Student: The target is an HPF/RaiA family ribosome-associated protein from Devosia.

Target sequence: MTLRVSGKNMDVGDALRGKAQDHFAAVVGKYFDGGYDGHLTLTPDGIGFRADCVVHLDTGATLQASAKGATLPALMKSWRSTSRNACAATTASFGSARAAPMARPMA

Starting minibinder: ERRTAELSIQAGDISISLRLVSDSPDPGRVLGPTSSEIEEFVEALLSEEDRDAPEKVVEIALYAMEQALKNLKAA

This is the structural model for those sequences.
């Protein structure tokens, strides 16, 4: 049982494919003893990318995890200081003094 | 009885979503605790300038899957 990795309208390089397969096999083997069927699809999405991962476990459970967006340097500036949602114990873990605008009007 | 839970997270310009369909009476309790772990992972990963966007979104999706599987085992 291995993670099937596919590209939609793009190629997935051998290095990324292997890393994803190895990572997923380790994670599933750590937390689940039964059979599974897993697929990951990588797709261009606007100026960025989308990864969709679906796992069907022999128990009947289905997990889906998706991530999308662009990870440019401008994104790092945005999350660092003003868009931080600091309602949990993550306050000050980053050290950015102005990073915790907890006001909801920005959402 | 099959139940569905969904979780959406916005970390900067990265949108993350999780969906669990299972016989669990409260699949939301499996997914809900994952959000802070995923947000912290995304913050750390986005600070790394030497990774490509496609690699980062793959790593984020797999980390989210890992957190959900971890909590599903514990449930």
């Amino acid at each position: 049982m291995t993670l099937r990795v596919s590209g939609k309208n793009m190629d997935v390089g051998d290095a990324l494919r292997g890393k994803a397969q190895d990572h997923f096999a380790a994670v599933v083997g750590k937390y689940f003893d039964g059979g599974y069927d897993g697929h990951l699809t990588l797709t261009p999405d606007g100026i960025g990318f989308r990864a969709d991962c679906v796992v069907h476990l022999d128990t009947g459970a289905t997990l889906q995890a998706s991530a999308k967006g662009a990870t440019l340097p401008a994104l790092m500036k945005s999350w660092r200081s003003t868009s931080r949602n600091a309602c949990a114990a993550t306050t000050a873990s980053f050290g950015s003094a102005r990073a915790a605008p907890m006001a909801r009007p920005m959402a | 009885e099959r139940r569905t839970a969904e979780l959406s997270i916005q970390a900067g310009d990265i949108s993350i979503s999780l969906r669990l369909v299972s016989d669990s009476p409260d699949p939301g309790r499996v997914l809900g605790p994952t959000s802070s772990e995923i947000e912290e992972f995304v913050e750390a990963l986005l600070s790394e300038e030497d990774r490509d966007a496609p690699e980062k979104v793959v790593e984020i999706a797999l980390y989210a899957m890992e957190q959900a599987l971890k909590n599903l085992k514990a449930a």

All structures and outcomes here are computed predictions, and none is measured.

What does I16Y+S17Q+E43F do? Binder Ile16 grazes target Ser66 and Ala67, Ser17 makes a backbone hydrogen bond with target Ser66, and Glu43 has no steady contact.

Tutor: The predicted effect is strongly negative. Gln17 keeps the backbone bond, Tyr16 meets target Ala67, and Phe43 reaches target Trp79 and Arg80. But the binder shifts and its Ile14 leaves target Lys68, so the new rings may disturb the fit.

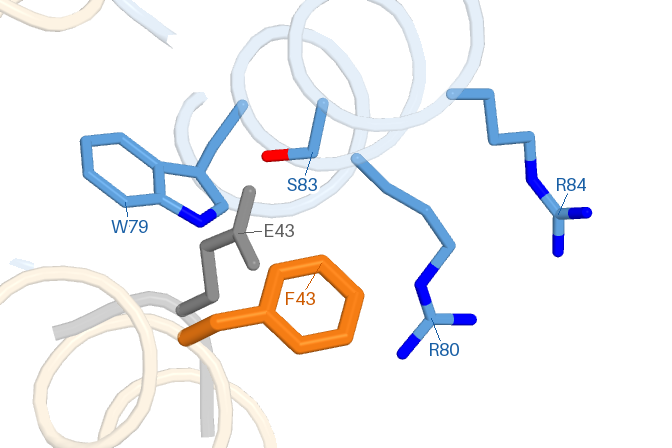
E43F near target Trp79, Arg80, Ser83 and Arg84, with the old side chain gray, the new one orange and target residues blue. Each close-up shows one of several predicted models, with close polar atoms joined by dashes; the text goes by what most predictions agree on, which may be fewer bonds.

Student: And V21T+A53M? Binder Val21 pairs its backbone with target Thr62, and Ala53 touches target Phe49.

Tutor: This outperforms the start in silico and becomes the running best. The pose adjusts, Thr21 keeps the pairing, and Met53 spans target Phe49, Gly69, Ala70 and Thr71. Methionine's reach plausibly fills spare room, though threonine may also contribute.

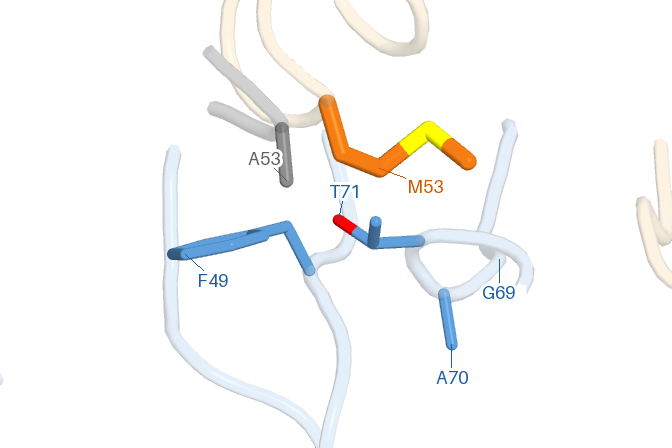
A53M with target Phe49, Gly69, Ala70 and Thr71.

Student: What about E43R+S47R+P54A? Binder Glu43 and Ser47 lack steady contacts, while Pro54 rests on target Leu42 and Phe49.

Tutor: The predicted effect is neutral, so the running best stays. Neither arginine finds a partner. Ala54 keeps target Phe49 and loses Leu42, suggesting that contact is dispensable.

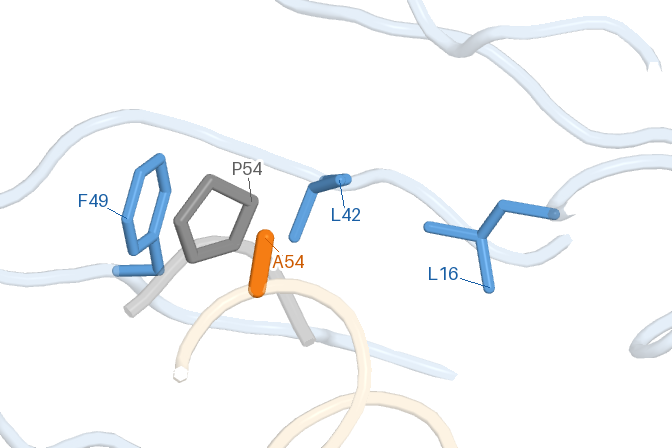
P54A with target Leu16, Leu42 and Phe49.

Student: How does R19L+E66Y+L69F fare? Binder Arg19 pairs with and lies against target Gln64. Glu66 touches target Val27 and Tyr31, and Leu69 touches target Val28, Tyr31 and Leu63.

Tutor: It underperforms badly in silico. Leu19 retains its contacts, Tyr66 hydrogen-bonds to the backbone of target Phe24, and Phe69 adds target Phe24, Phe32 and Leu57. Yet the pose moves, and binder Leu62 loses target His23 and Phe24. The rings may crowd it out.

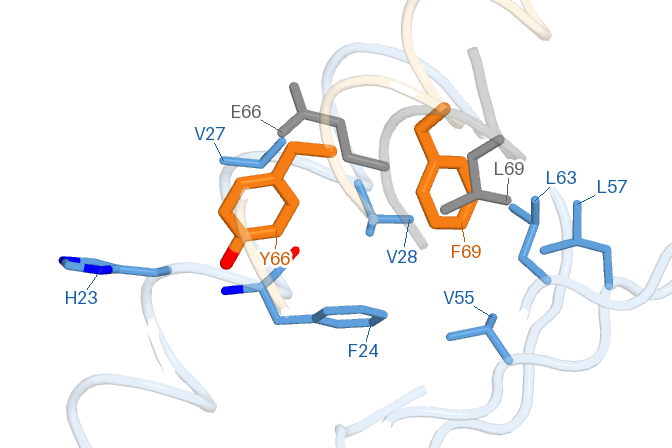
L69F and E66Y with target His23, Phe24, Val27, Val28, Leu57 and Leu63.

Student: Next is I14L+E39D+I60K. Binder Ile14 sits against target Lys68 and Gly69, Glu39 skims target Phe94, and Ile60 contacts target Ala67.

Tutor: The predicted effect is large and negative. Leu14, Asp39 and Lys60 only brush target Lys68, Arg80 and Ala67, respectively. The binder shifts, pulling its Met53 off target Phe49, Gly69 and Ala70. Altered shape at 14 or charge at 60 could loosen this packing.

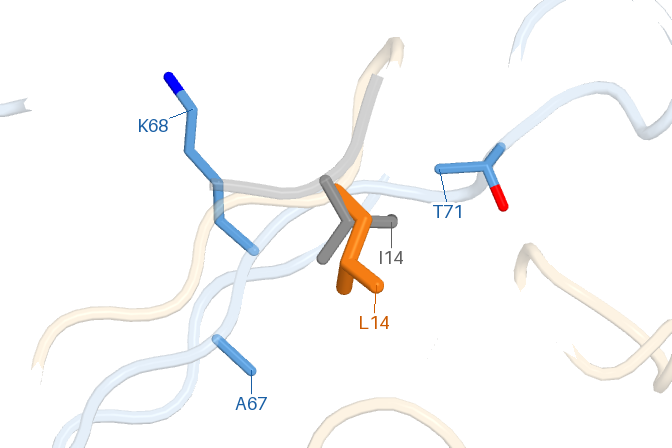
I14L near target Ala67, Lys68 and Thr71, with the old binder overlaid on the new pose.

Student: What happens with I16F+E43R+V58I? Binder Ile16 grazes target Ser66 and Ala67, Glu43 has no steady partner, and Val58 nestles against target Leu16, Leu40 and Leu42.

Tutor: In silico, it greatly underperforms the running best. Ile58 keeps those leucines, and Arg43 finds no partner. Phe16 reaches target Ala67, Lys68 and Gly69, while binder Ile14 and Ser15 lose their packing against target Lys68. The ring may displace its neighbors, though extra bulk at 58 could also matter.

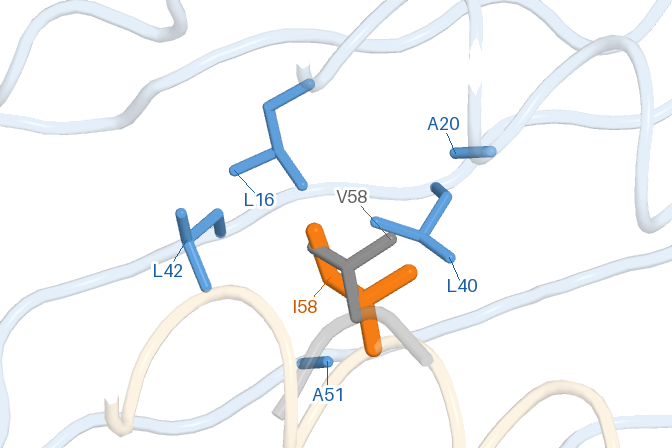
V58I with target Leu16, Ala20, Leu40, Leu42 and Ala51.

Student: And L18Y+E49Q? Binder Leu18 lies on target Ala65, and Glu49 has no lasting contact.

Tutor: Here the predicted effect is sharply negative. Tyr18 still meets target Ala65, and Gln49 stays free. The shifted binder gains hydrogen bonds to target Gln64 and Ser66 but loses packing on target Ala61 and Lys68. Tyrosine may be too bulky here.

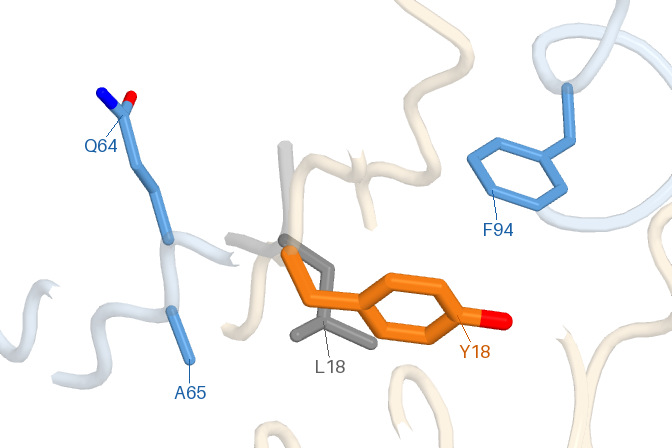
L18Y near target Gln64, Ala65 and Phe94, with the old binder overlaid on the new pose.

Student: What of I14D+I16T+E43Y? Binder Ile14 contacts target Lys68 and Gly69, Ile16 skims target Ser66 and Ala67, and Glu43 has no steady contact.

Tutor: It underperforms by a wide margin in silico. Asp14 hydrogen-bonds to the backbone of target Ala70 and Leu72, while Thr16 and Tyr43 add nothing. The pose shifts, and binder Arg2 loses its bond to target Gly60. The new bonds may not repay the loss of two nonpolar strand residues.

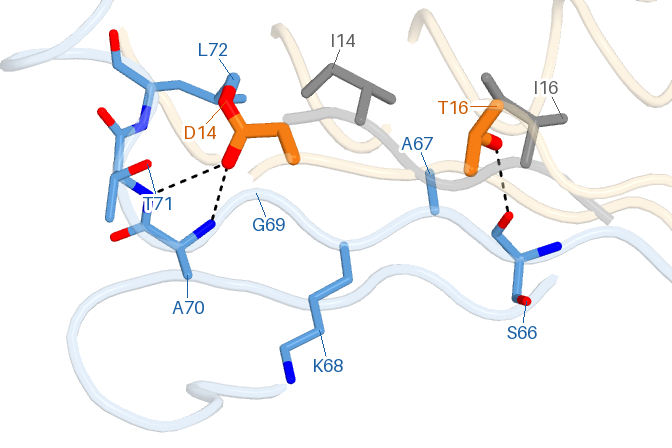
I14D and I16T along target Ser66 through Leu72.

Student: How about S15M+T21H? Binder Ser15 pairs with and touches target Lys68, and Thr21 pairs with target Thr62.

Tutor: The predicted effect is negative. Both backbone pairings survive, but binder Met53 loses target Gly69 and binder Val57 loses target Lys68. Larger strand side chains may nudge the neighboring helix.

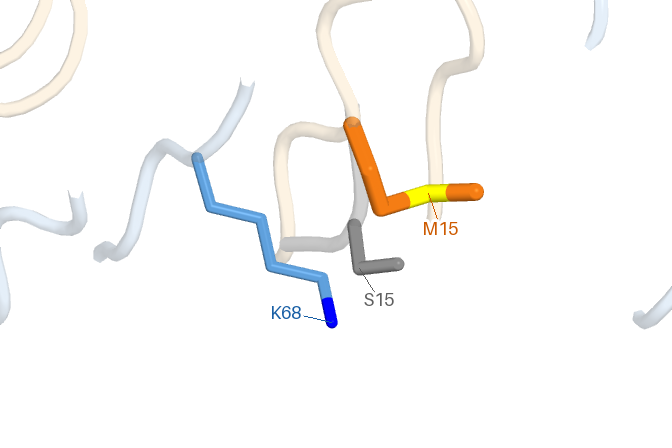
S15M beside target Lys68.

Student: Then I16L+V57E+M65Q? Binder Ile16 brushes target Ser66 and Ala67. Val57 touches target Phe49, Ala51, Ala67 and Lys68, and Met65 covers target Cys53, Val55 and Leu63 through Ala65.

Tutor: This underperforms severely in silico, with no reliable placement of the binder, so new contacts are unknown. Burying charged and polar groups against those largely nonpolar patches is probably costly.

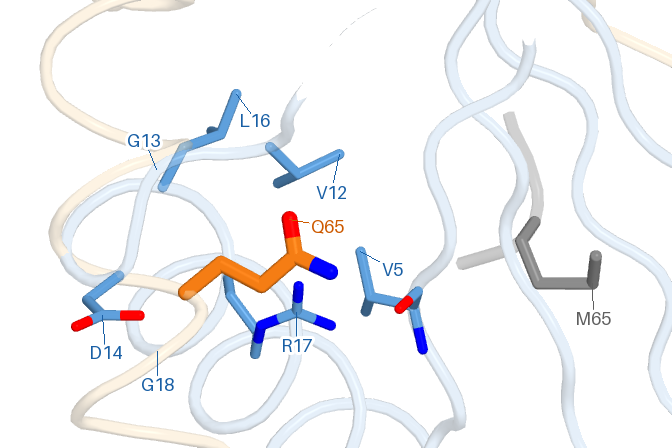
M65Q overlaid on the earlier design's pose, with target Val5, Val12, Gly13, Asp14, Leu16, Arg17 and Gly18 drawn.

Student: What does A61Y+K70R give? Binder Ala61 lightly touches target Ala51, Ala65 and Ala67, and Lys70 leans on target Tyr31.

Tutor: The predicted effect is heavily negative, and the binder's position is uncertain. Lysine to arginine is conservative, so the likelier cause is tyrosine crowding a space that suits alanine.

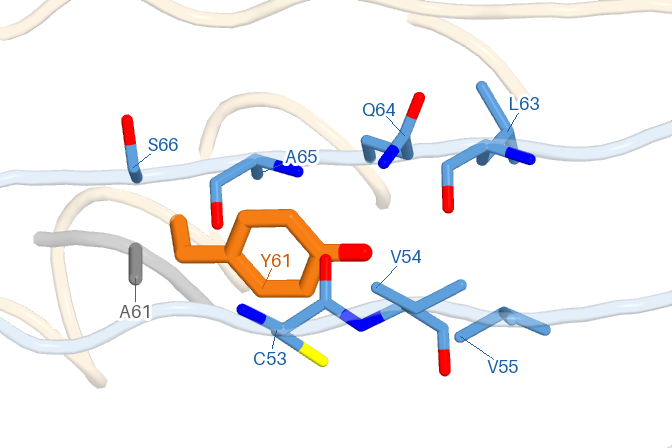
A61Y overlaid on the earlier design's pose, with target Cys53 through Val55 and Leu63 through Ser66.

Student: And L62V+A64E? Binder Leu62 contacts target Ala20, His23, Phe24 and Leu40, while Ala64 grazes target Ala65.

Tutor: In silico, it underperforms substantially. The pose shifts, Val62 keeps only target His23 and Phe24, and Glu64 presses on target Ala65. Valine probably underfills the pocket, while glutamate brings charge to a nonpolar spot.

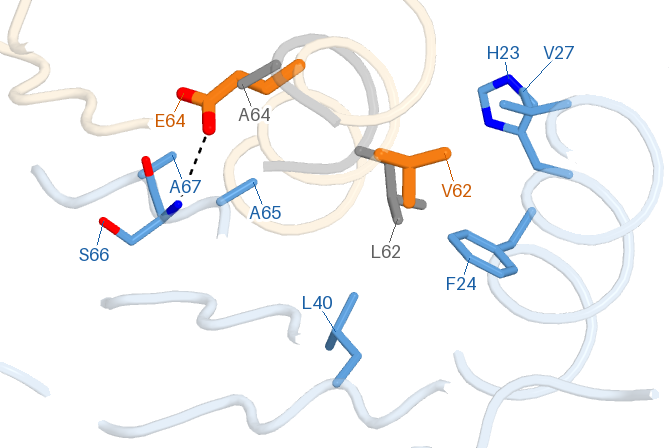
L62V and A64E with target His23, Phe24, Val27, Leu40 and Ala65 through Ala67.

Student: What about R2K+E55D? Binder Arg2 hydrogen-bonds to the backbone of target Gly60. Glu55 touches target Leu16 and forms a salt bridge with target Lys19.

Tutor: The predicted effect is strongly negative. Both replacements keep those contacts, although the pose moves and binder Val57 leaves target Lys68. The contacts don't explain so large a drop.

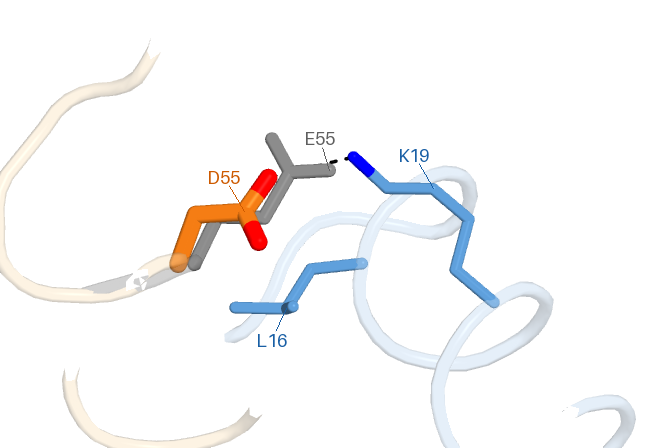
E55D with target Leu16 and Lys19.

Student: How does L20Q+E55Q do? Binder Leu20 rests on target Leu63, and Glu55 meets target Leu16 and Lys19.

Tutor: It markedly underperforms in silico. Gln20 still touches target Leu63 and Gln55 target Leu16, but the salt bridge disappears. Losing that charge pair could hurt, as could placing an amide against leucine.

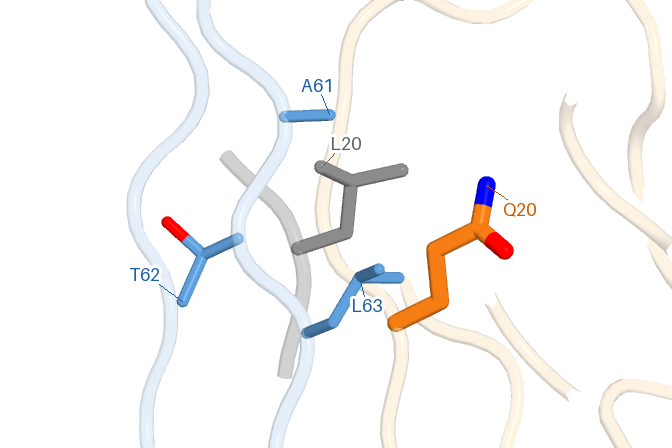
L20Q with target Ala61, Thr62 and Leu63.

Student: And L18F+E49D+E55P? Binder Leu18 contacts target Ala65, Glu49 has no steady partner, and Glu55 touches target Leu16 and bridges to Lys19.

Tutor: A large negative effect is predicted. Phe18 keeps target Ala65, Asp49 stays free, and Pro55 keeps target Leu16 without the bridge. The binder shifts, and its Ile14 leaves target Lys68. Ring bulk, lost charge or proline's backbone constraint could each contribute.

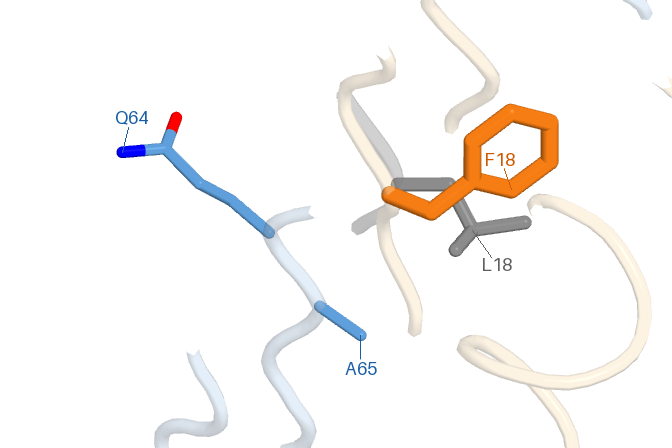
L18F near target Gln64 and Ala65, with the old binder overlaid on the new pose.

Student: What happens with S47R+R51K+M65I? Binder Ser47 and Arg51 have no steady contacts. Met65 covers target Cys53, Val55 and Leu63 through Ala65.

Tutor: It outperforms the running best in silico and replaces it. Arg47 and Lys51 stay free, while Ile65 keeps every partner except target Gln64. Isoleucine, nonpolar and less flexible than methionine, may suit this patch, but its contribution isn't isolated.

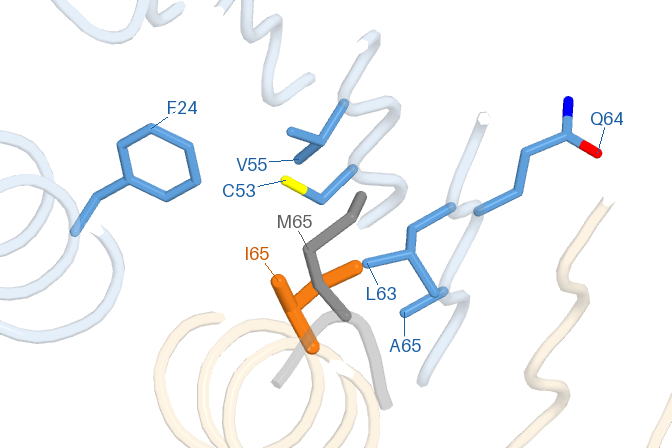
M65I with target Phe24, Cys53, Val55 and Leu63 through Ala65.

Student: How about R3H+I9V+E48D? Binder Arg3 and Glu48 lack steady contacts, and Ile9 skims target Thr90.

Tutor: The predicted effect is steeply negative. The pose shifts, and none of the replacements holds a target contact. The interface offers little explanation, though the binder's own fold might be affected.

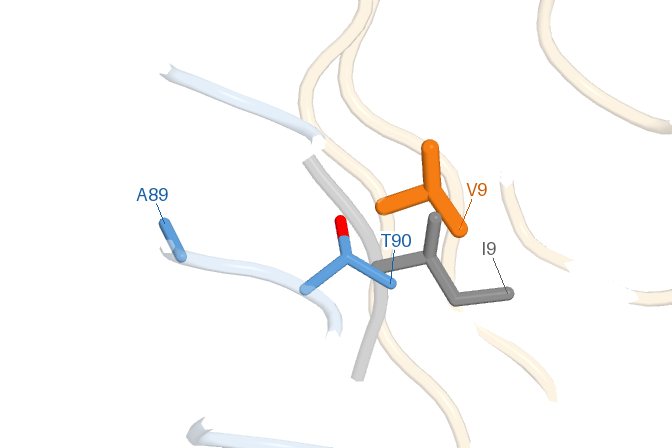
I9V near target Ala89 and Thr90.

Student: And D50G+P54A? Binder Asp50 has no steady partner, and Pro54 sits on target Leu42 and Phe49.

Tutor: In silico, performance is about level, so the running best stays. Despite a shifted pose, Ala54 keeps both contacts, and Gly50 makes none. Alanine again seems sufficient at 54.

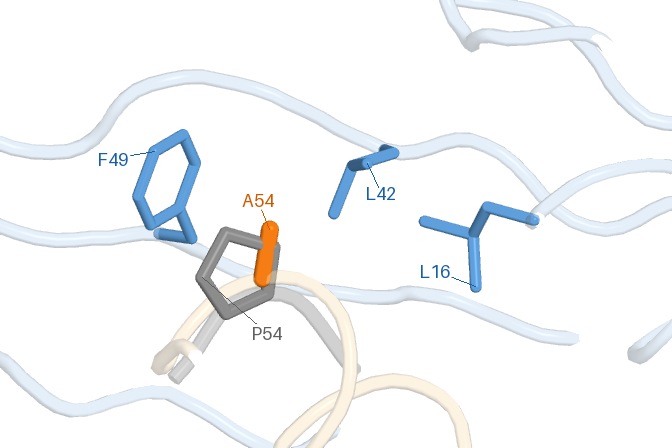
P54A with target Leu16, Leu42 and Phe49.

Student: Which design is best overall?

Tutor: The one carrying V21T+A53M and S47R+R51K+M65I. It outperforms the start in silico, with a confidently predicted interface.

Its sequence: ERRTAELSIQAGDISISLRLTSDSPDPGRVLGPTSSEIEEFVEALLREEDKDMPEKVVEIALYAIEQALKNLKAA

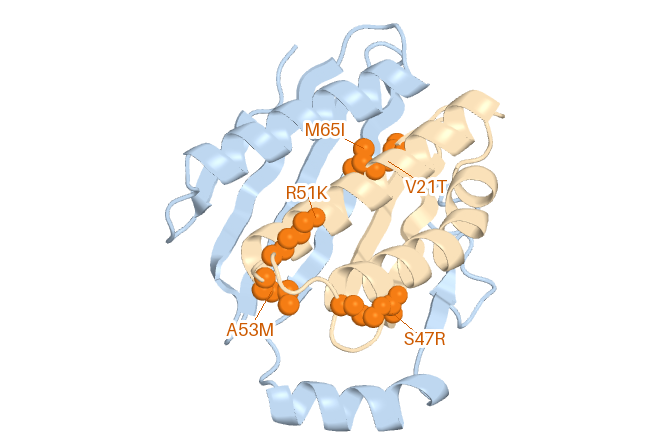
The final complex, with the target pale blue, the binder pale orange and side chains differing from the start as orange spheres.

Student: What does this target want from a binder?

Tutor: The predictions favor a strand whose positions 15, 17, 19 and 21 pair backbones with target Lys68, Ser66, Gln64 and Thr62, with aliphatic side chains between them at 14, 16, 18 and 20.

Beside it, they favor a helix with a fitted nonpolar face. Binder Met53 and Val57 cover target Phe49, Val58 meets target Leu16, Leu40 and Leu42, and Leu62 reaches target Phe24. Binder Ile65 lies on target Cys53 and Val55, and Leu69 on target Val28 and Tyr31. Alanine appears to suit binder positions 61 and 64, and glutamate at 55 complements target Lys19. Position 54 accepts proline or alanine.

Since the changes came in groups, the cautions are inferences. The predictions favor avoiding aromatic rings at binder positions 16, 18, 61, 66 and 69, polar or charged groups on the nonpolar face, and a shorter side chain at 62. Extra contacts seem to offer little when they displace the existing fit.